# Fitting a nanobody to a JAB domain-containing protein

A surface that mixes greasy and charged side chains poses a double problem: a binder must shield the hydrocarbon from water without stranding the polar groups beside it. The site considered here, on a JAB domain-containing protein from Bacillales, is such a surface, with helical isoleucines lying near arginine and lysine. Every structure and effect on binding described below came from computational prediction, not from a laboratory experiment.

Target sequence: MVQEVEARYVIRCPEDAAKTAARFIGDDDREVFFVMCLNTKNEVVAVHRCHVGALNMSVVHPREVFKVAILNNAASIIVAHQYPSGNVTPSREDVEITQRLAETGKIIGIEVLDHVIINYKAEYTSLRERGVFLE

Starting nanobody: QVQLVESGGGLVQPGGSLRLSCAASGFTLSKYFSSWVRQAPGEGFEWVSSIGAAGFTRDGDSAKGRFTTSRDDAKNTLYLQMSNLQPEDTGVYYCATILGFDDADLDISWGQGTQVTVSS

A model of the two together, with the target as the first chain:
């Protein structure tokens, strides 16, 4: 599900990303994976829920993520993931999908700025801050 | 068989120009998203530009104002017109096309690359 965003949310840091993603989670306590599409001014222009409910991170596919990004002419994306527990500790699968997405983004010119593990209170872990994105 | 073949690279002096070609066979380029990517010696890949199925282009920071990406649908060929080349532009240039959105992962076809060397 892609939502057009009427308010302009500007992402300057991982905390901004987490707060913005939390607004689109609402009170949903299921596992959710989000793609936030950004323009060249780091404004969120679209949000896409890749999967809701019994999400297996090994089946989140780069094609689903980048199809939305391409269709929305994104300059960059941020991905966000919520676990039902509200725990913001990244899993091994979170690291693996992050690295796959980052590699693909370098090829197609849609940079993955961060992957944030979030909860509805906007508590978060940034995988970029954890050193998951290799140069 | 799906194939992408780059050509047009070579040795050029700083300030010079080259036009790279990427000829596609086995599929119709205009149905897919394609990009130009380069790799300098000892470096990772750097995105240069992209062109969508509808023909809209995006340029990377290093390409803006100097490089133009286009597609000739009749010839099933991508082009990268490069001008005002500098030594920092030296590297192998690849075209890459995203062929699949129906797989578990992206299905990307790559060409073999063409060498561009900018040197006095």
């Amino acid at each position: 599900m892609v939502q057009e965003v009427e308010a302009r949310y500007v992402i300057r840091c991982p905390e901004d990303a987490a707060k913005t993603a939390a607004r689109f989670i609402g009170d949903d306590d299921r596992e959710v994976f989000f793609v936030m599409c950004l323009n060249t001014k780091n404004e969120v222009v679209a949000v896409h829920r890749c999967h809701v409910g019994a999400l297996n991170m090994s089946v989140v596919h780069p094609r689903e993520v980048f199809k939305v990004a391409i269709l929305n002419n994104a300059a960059s994306i941020i991905v966000a993931h919520q676990y039902p527990s509200g725990n913001v500790t990244p899993s091994r699968e979170d690291v693996e999908i992050t690295q796959r997405l980052a590699e693909t983004g370098k090829i197609i010119g849609i940079e993955v700025l961060d992957h944030v593990i979030i909860n509805y209170k906007a508590e978060y872990t940034s995988l970029r801050e954890r050193g998951v994105f290799l140069e | 068989q799906v194939q992408l073949v780059e050509s047009g690279g070579g040795l050029v002096q700083p300030g010079g120009s080259l036009r790279l070609s990427c000829a596609a066979s086995g599929f119709t380029l205009s149905k897919y998203f394609s990009s130009w990517v380069r790799q300098a010696p000892g470096e990772g890949f750097e995105w240069v530009s992209s062109i969508g199925a509808a023909g809209f282009t995006r340029d990377g920071d290093s390409a803006k104002g100097r490089f133009t990406t286009s597609r000739d649908d009749a010839k099933n060929t991508l082009y990268l017109q490069m001008s005002n080349l500098q030594p920092e532009d030296t590297g192998v240039y690849y075209c890459a096309t995203i062929l699949g959105f129906d797989d578990a992962d992206l299905d990307i076809s790559w060409g073999q690359g063409t060498q561009v060397t900018v040197s006095s």

Positions run sequentially along each chain, not by an antibody numbering scheme, and all replacements are in the binder. In the starting model, the binder's F33, V37, W47, I98, I108 and W110 covered a hydrophobic patch formed by the target's I70, I107 and I108. The third binding loop, CDR3, ran past the target's H61, P62 and R63, making hydrogen bonds through its backbone. Each mutant was compared with the parent sequence, meaning the best design up to that point.

## F to A at position 101, L to I at position 106

As far as binding the target goes, these CDR3 replacements were predicted to be detrimental. In the parent, F101 lay against the target's R63 and K67, and L106 against its P62, R63 and T104. Alanine removes the ring, while isoleucine moves a branch closer to the backbone. The mutant could not be placed reliably, so neither replacement could be singled out.

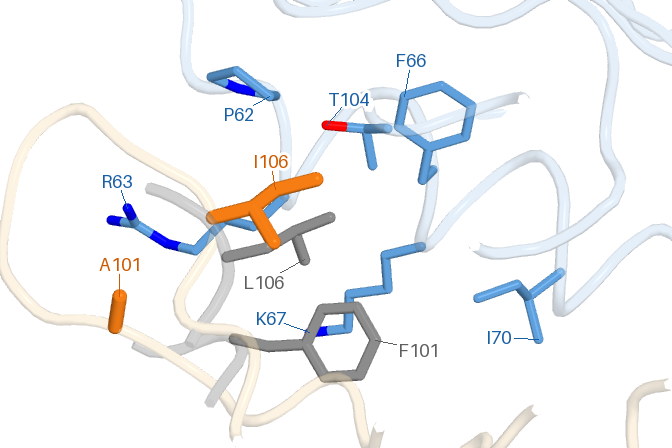
F to A at 101 and L to I at 106 near target P62, R63, K67 and T104, with old side chains gray, new ones orange and target residues blue. Throughout, dashed lines are the polar contacts of just the one model drawn; the text counts only contacts that most of the models share.

## I to Y at position 98, D to Y at position 102

With these two CDR3 tyrosines, the predicted affinity fell. The binder's I98 had touched the target's I108, and the backbone of D102 had hydrogen-bonded to the target's R63. No dependable pose emerged. Large rings may have crowded the loop, or the loss of a negative charge near arginine may have mattered.

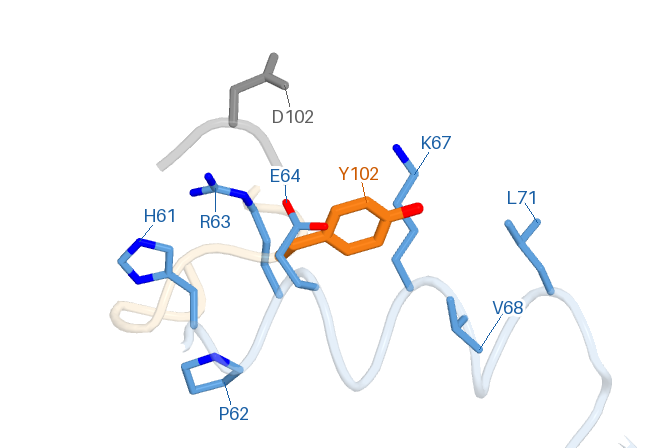
D to Y at 102, overlaid on the parent's pose, near target H61, R63 and K67.

## F to G at position 101, D to E at position 102

This mutant was predicted to bind more loosely than the parent sequence. Both original residues had offered backbone hydrogen bonds to the target's R63. Glutamate keeps the charge, but glycine gives up the ring that met the target's R63 and K67 and makes the loop more flexible. That is a plausible cost, although the mutant's position was too uncertain to confirm it.

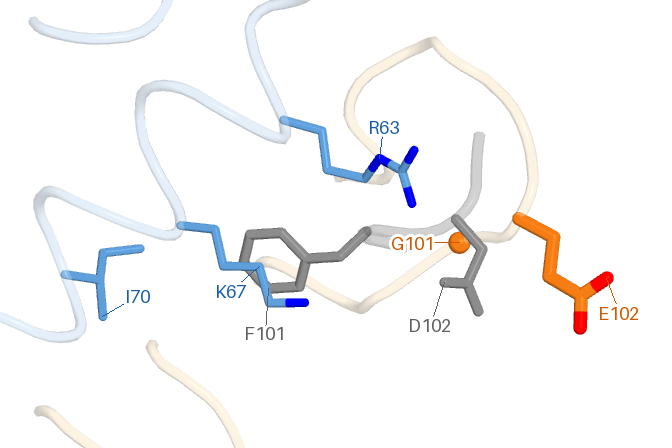
F to G at 101 and D to E at 102 beside target R63, K67 and I70.

## L to A at position 106, I to V at position 108

Shortening these two CDR3 side chains compromised the computed affinity. The binder's L106 had rested on the target's P62, R63 and T104, and the binder's I108 on the target's I107. The model found no convincing arrangement. Trimming both at once may have left too little hydrocarbon against the helices.

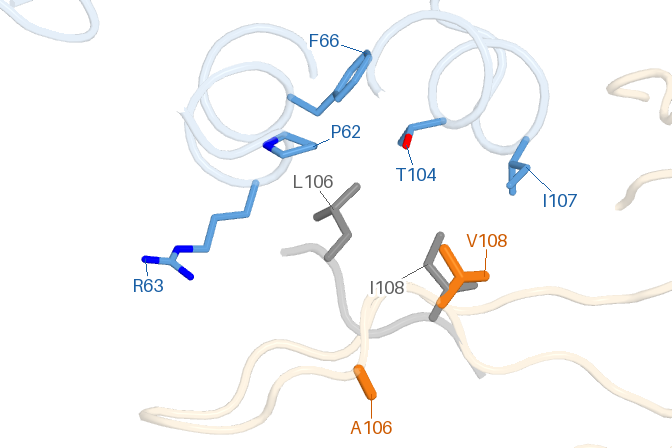
L to A at 106 and I to V at 108, overlaid on the parent's pose, near target P62, T104 and I107.

## D to W at position 102, D to Y at position 105

The predicted consequence of this pair for complex formation was a loss. In the parent's CDR3, D105 touched the target's P62 and formed a salt bridge with its R100, while the backbone of D102 bonded to the target's R63. Aromatic rings cannot form salt bridges, and removing both acids probably suited this basic region poorly. The new contacts could not be established.

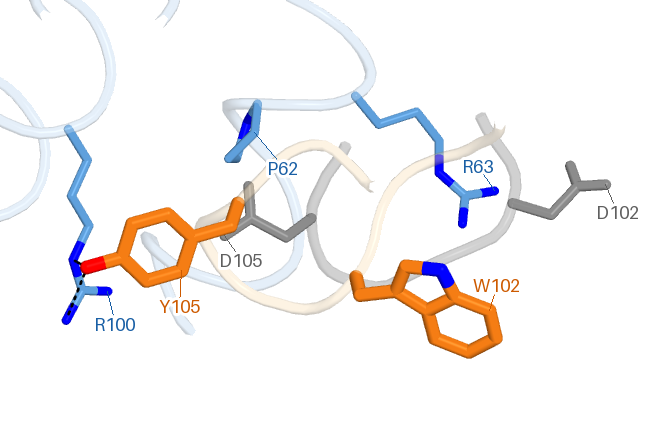
D to W at 102 and D to Y at 105 near target P62, R63 and R100.

## F to Y at position 101, D to Q at position 102

When introduced into the binder, these replacements impaired modelled binding. Tyrosine retains the ring that lay along the target's R63 and K67 but adds a hydroxyl, and glutamine is longer than aspartate and uncharged. The pose was unreliable, and the old contacts did not explain the result: D102 had bonded through its backbone, which glutamine shares.

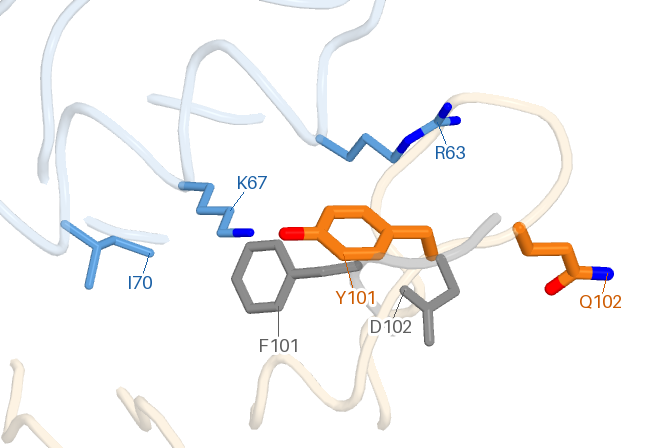
F to Y at 101 and D to Q at 102 beside target R63, K67 and I70.

## F to V at position 101, D to E at position 102

For binding, this combination was predicted to be harmful. Valine is hydrophobic, but offers less surface than phenylalanine to the long stems of the target's R63 and K67. Again no trustworthy complex was obtained. Because glutamate had also accompanied glycine at 101, the shared replacement at 102 could equally have been responsible.

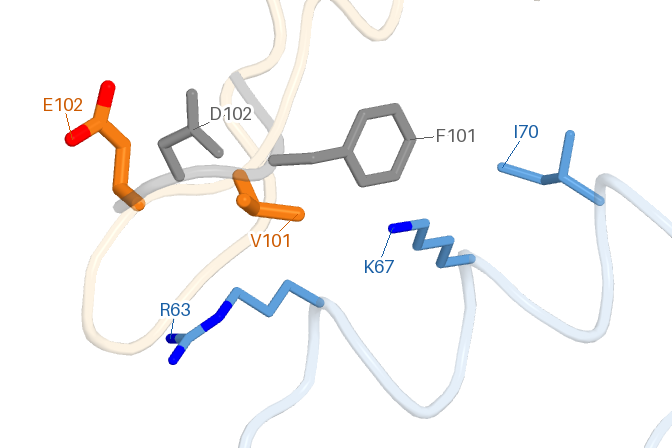
F to V at 101 and D to E at 102 beside target R63, K67 and I70.

## F to L at position 33, F to N at position 101

With both phenylalanines replaced, the expected affinity dropped. F33, in CDR1, had spanned the target's I70 and I108, and F101 had covered the target's R63 and K67. Leucine lacks a broad flat face, and asparagine is small and polar, so both contacts may have suffered. The mutant had no well-defined pose, and the starting design remained the parent sequence.

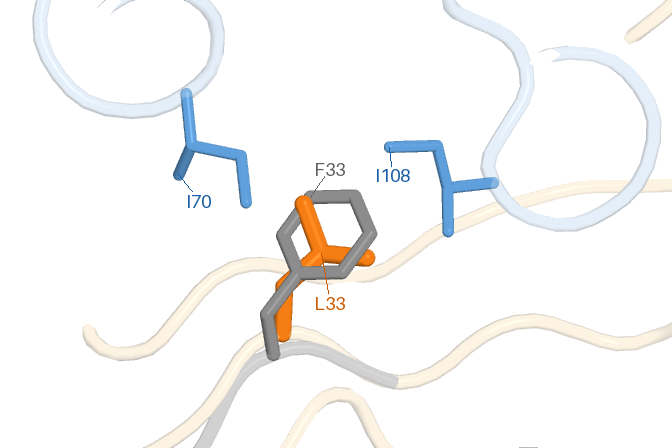
F to L at 33 against target I70 and I108.

## F to Y at position 33, G to N at position 52

This mutant was predicted to bind more tightly than its parent. Y33 kept the ring against the target's I70 and I108 and added a hydrogen bond to the backbone of that I108. In CDR2, where glycine had made no lasting contact, N52 hydrogen-bonded to the target's N73. Both apparently satisfied polar groups at the rim of the hydrophobic patch, though their shares could not be separated.

Elsewhere, the backbone of the binder's D103 gained a bond to the target's H61, while binder S35 lost its bond to target I107 and binder L106 left target R63. Both replacements were carried forward.

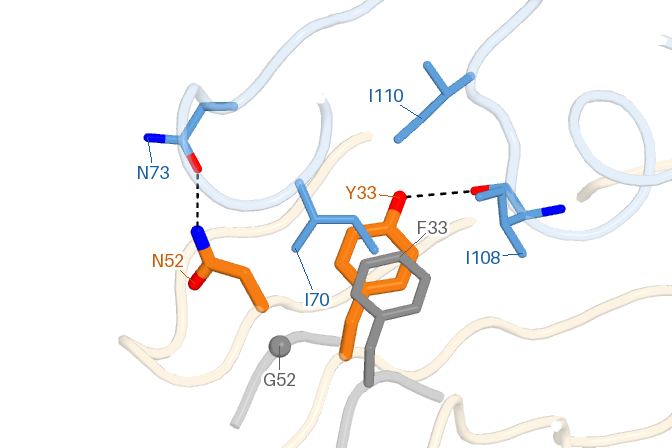
F to Y at 33 and G to N at 52 with target I70, N73, I108 and I110.

## N to M at position 52, D to V at position 103

These hydrophobic replacements weakened the computed affinity. M52 only grazed the target's N73, where asparagine had made a hydrogen bond. In this parent, D103 had a salt bridge with the target's R63 and a backbone bond to its H61, whereas V103 made just a backbone bond to R63. Binder R58 also lost hold of target A75. The lost polar pairings probably outweighed the restored bond from binder S35 to target I107.

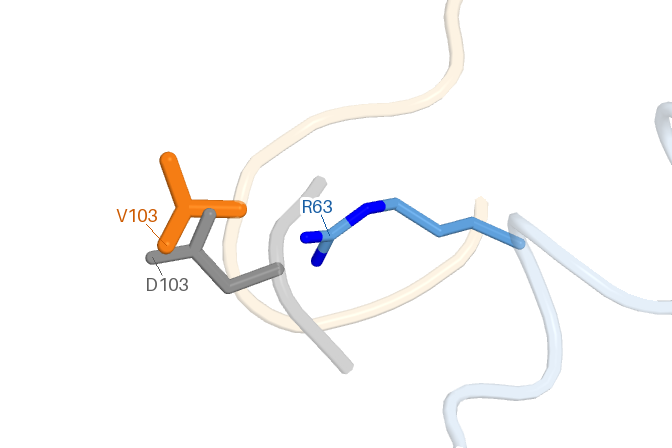
D to V at 103 beside target R63.

## Y to R at position 33, L to R at position 106

The predicted consequence of these two arginines was a large loss. Y33 had lain against the target's I70 and I108, and in this parent L106 contacted the target's P62, F66, T104 and I108. No credible pose was found. Burying positive charges against such nonpolar residues, close to the target's own arginines, would be expected to be costly.

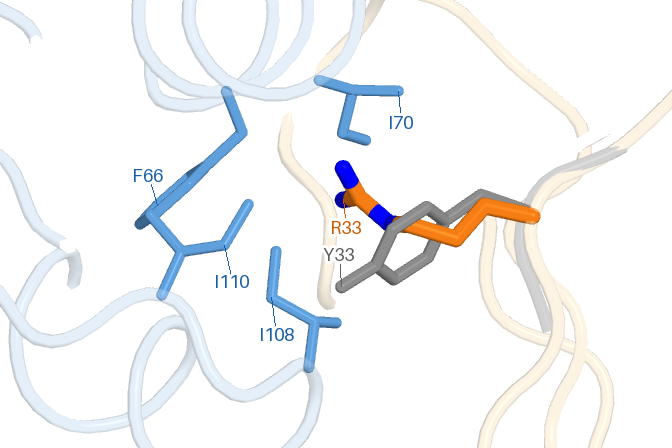
Y to R at 33, overlaid on the parent's pose, near target F66, I70 and I108.

## S to L at position 50, F to Q at position 101

Introduced together, these replacements severely impaired modelled binding. S50, in CDR2, had hydrogen-bonded to the backbone of the target's I108. The leucine side chain cannot do that and needs more room, while glutamine removes the ring that lay along the target's R63 and K67. With the complex unresolved, either could have caused the damage.

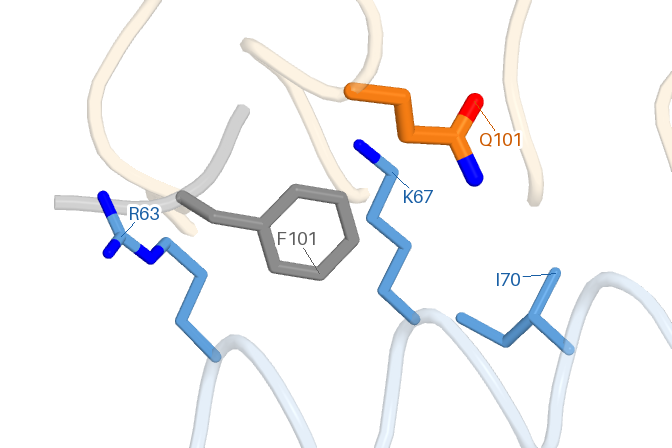
F to Q at 101, overlaid on the parent's pose, near target R63, K67 and I70.

## R to Y at position 58, A to W at position 104

As far as binding goes, this pair was predicted to be strongly detrimental. R58, in CDR2, had touched the target's A75 and hydrogen-bonded to the backbone at both A75 and G109, an arrangement tyrosine is poorly equipped to copy. The backbone of binder A104 had bonded to target R100, and tryptophan may have been too large there. No reliable pose was available to test either idea.

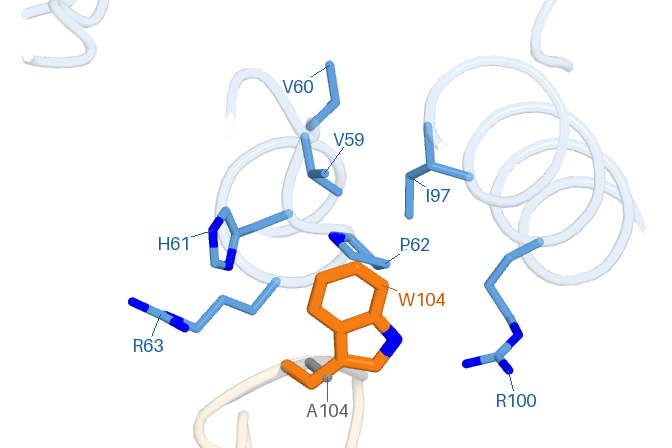
A to W at 104 near target H61, P62, R63 and R100.

## S to G at position 35, D to E at position 105

With these replacements, the modelled affinity declined. S35, in CDR1, had brushed the target's I107 and I108, whereas glycine made no persistent contact. D105 had lightly touched the target's P62, R63, R100 and T104, but E105 grazed only R63, suggesting that charge alone did not ensure a fit.

The binder's S50 lost its hydrogen bond, and its L106 traded target P62 for R63. A new contact between binder I98 and target I70 apparently did not compensate.

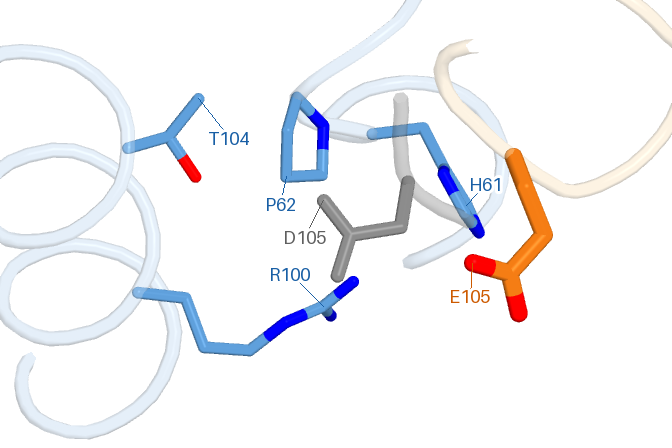
D to E at 105 near target H61, P62, R100 and T104.

## S to V at position 35, L to V at position 106

The double valine mutant was expected to bind more tightly than the parent sequence. V35 settled against the target's I108, which serine had only brushed. V106 kept the target's P62 and F66 but gave up its T104 and I108, and binder F101 newly reached target F66.

Hydrogen bonds from the binder's S50, R58 and D103 to the target's I108, A75 and H61, respectively, were lost, so a better hydrophobic fit may have mattered more. The earlier losses at 106 all involved a second replacement and had not shown leucine to be essential. Both valines were carried forward.

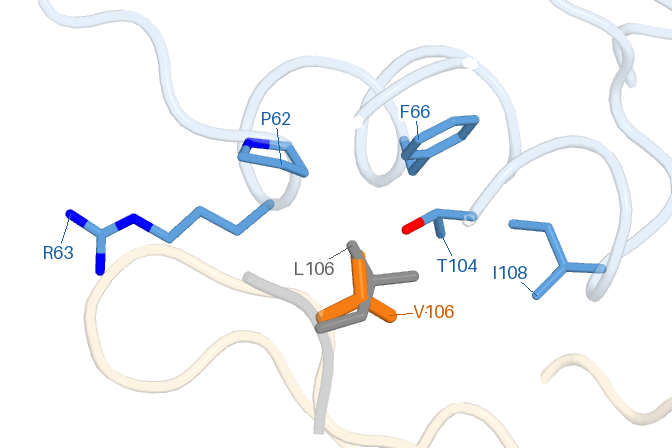
L to V at 106 among target P62, R63, F66, T104 and I108.

## G to W at position 100, A to H at position 104

These CDR3 replacements boosted the predicted affinity. The binder's G100 had made no stable contact, but W100 spread across the target's R63, F66, K67 and I70 and bonded to R63 through its backbone. H104 kept alanine's contact with the target's H61 and added a hydrogen bond between its backbone and that of R63. The backbone of binder D102 also bonded to R63.

Meanwhile, binder F101 lost its contacts with the target's R63, F66 and K67, so tryptophan appeared to take over its role with a broader ring. Both replacements were kept, with neither tested alone.

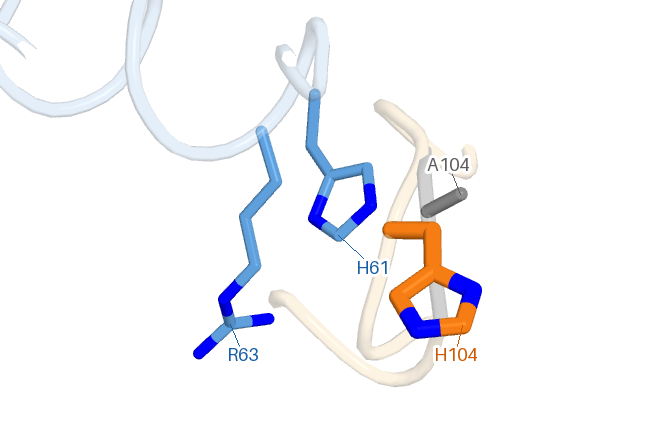
A to H at 104 beside target H61 and R63.

## What this target wants from a binder

That last mutant was the best design overall, with a confidently modelled interface and far better predicted binding than the start. It carried Y33, V35, N52, W100, H104 and V106.

Final nanobody: QVQLVESGGGLVQPGGSLRLSCAASGFTLSKYYSVWVRQAPGEGFEWVSSINAAGFTRDGDSAKGRFTTSRDDAKNTLYLQMSNLQPEDTGVYYCATILWFDDHDVDISWGQGTQVTVSS

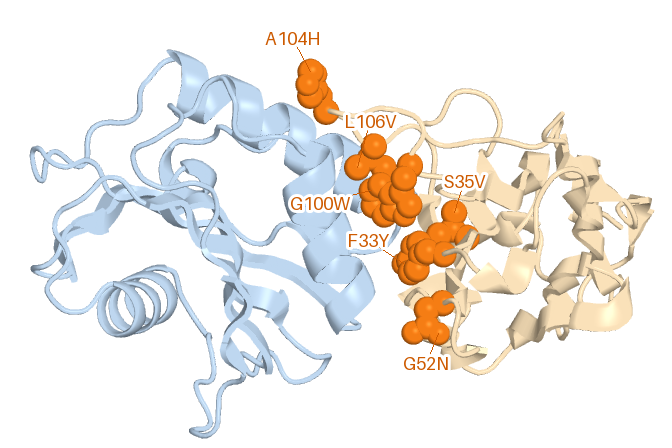
The final complex, with the target pale blue, the binder pale orange and side chains that differ from the start as orange spheres.

The predictions favor hydrophobic cover for the target's I70, I107 and I108, supplied by the binder's Y33, V35, W47, I98, I108 and W110. They also favor a broad aromatic, here W100, across the target's R63, F66 and K67, and a compact nonpolar residue at binder position 106 against the target's P62 and F66.

Around this core, they favor well-placed polar partners: binder Y33 and R58 for the target backbone at I108 and G109, N52 for target N73, and D105 for target R100. The CDR3 backbone at 100, 102 and 104 bonds to target R63, with H104 resting on target H61.

The models argue against putting positive charges into the hydrophobic core, replacing the CDR3 aspartates or F101, and exchanging hydrogen-bonding CDR2 residues for greasy or aromatic ones. Because every replacement came in a pair, these preferences remain inferences about individual positions.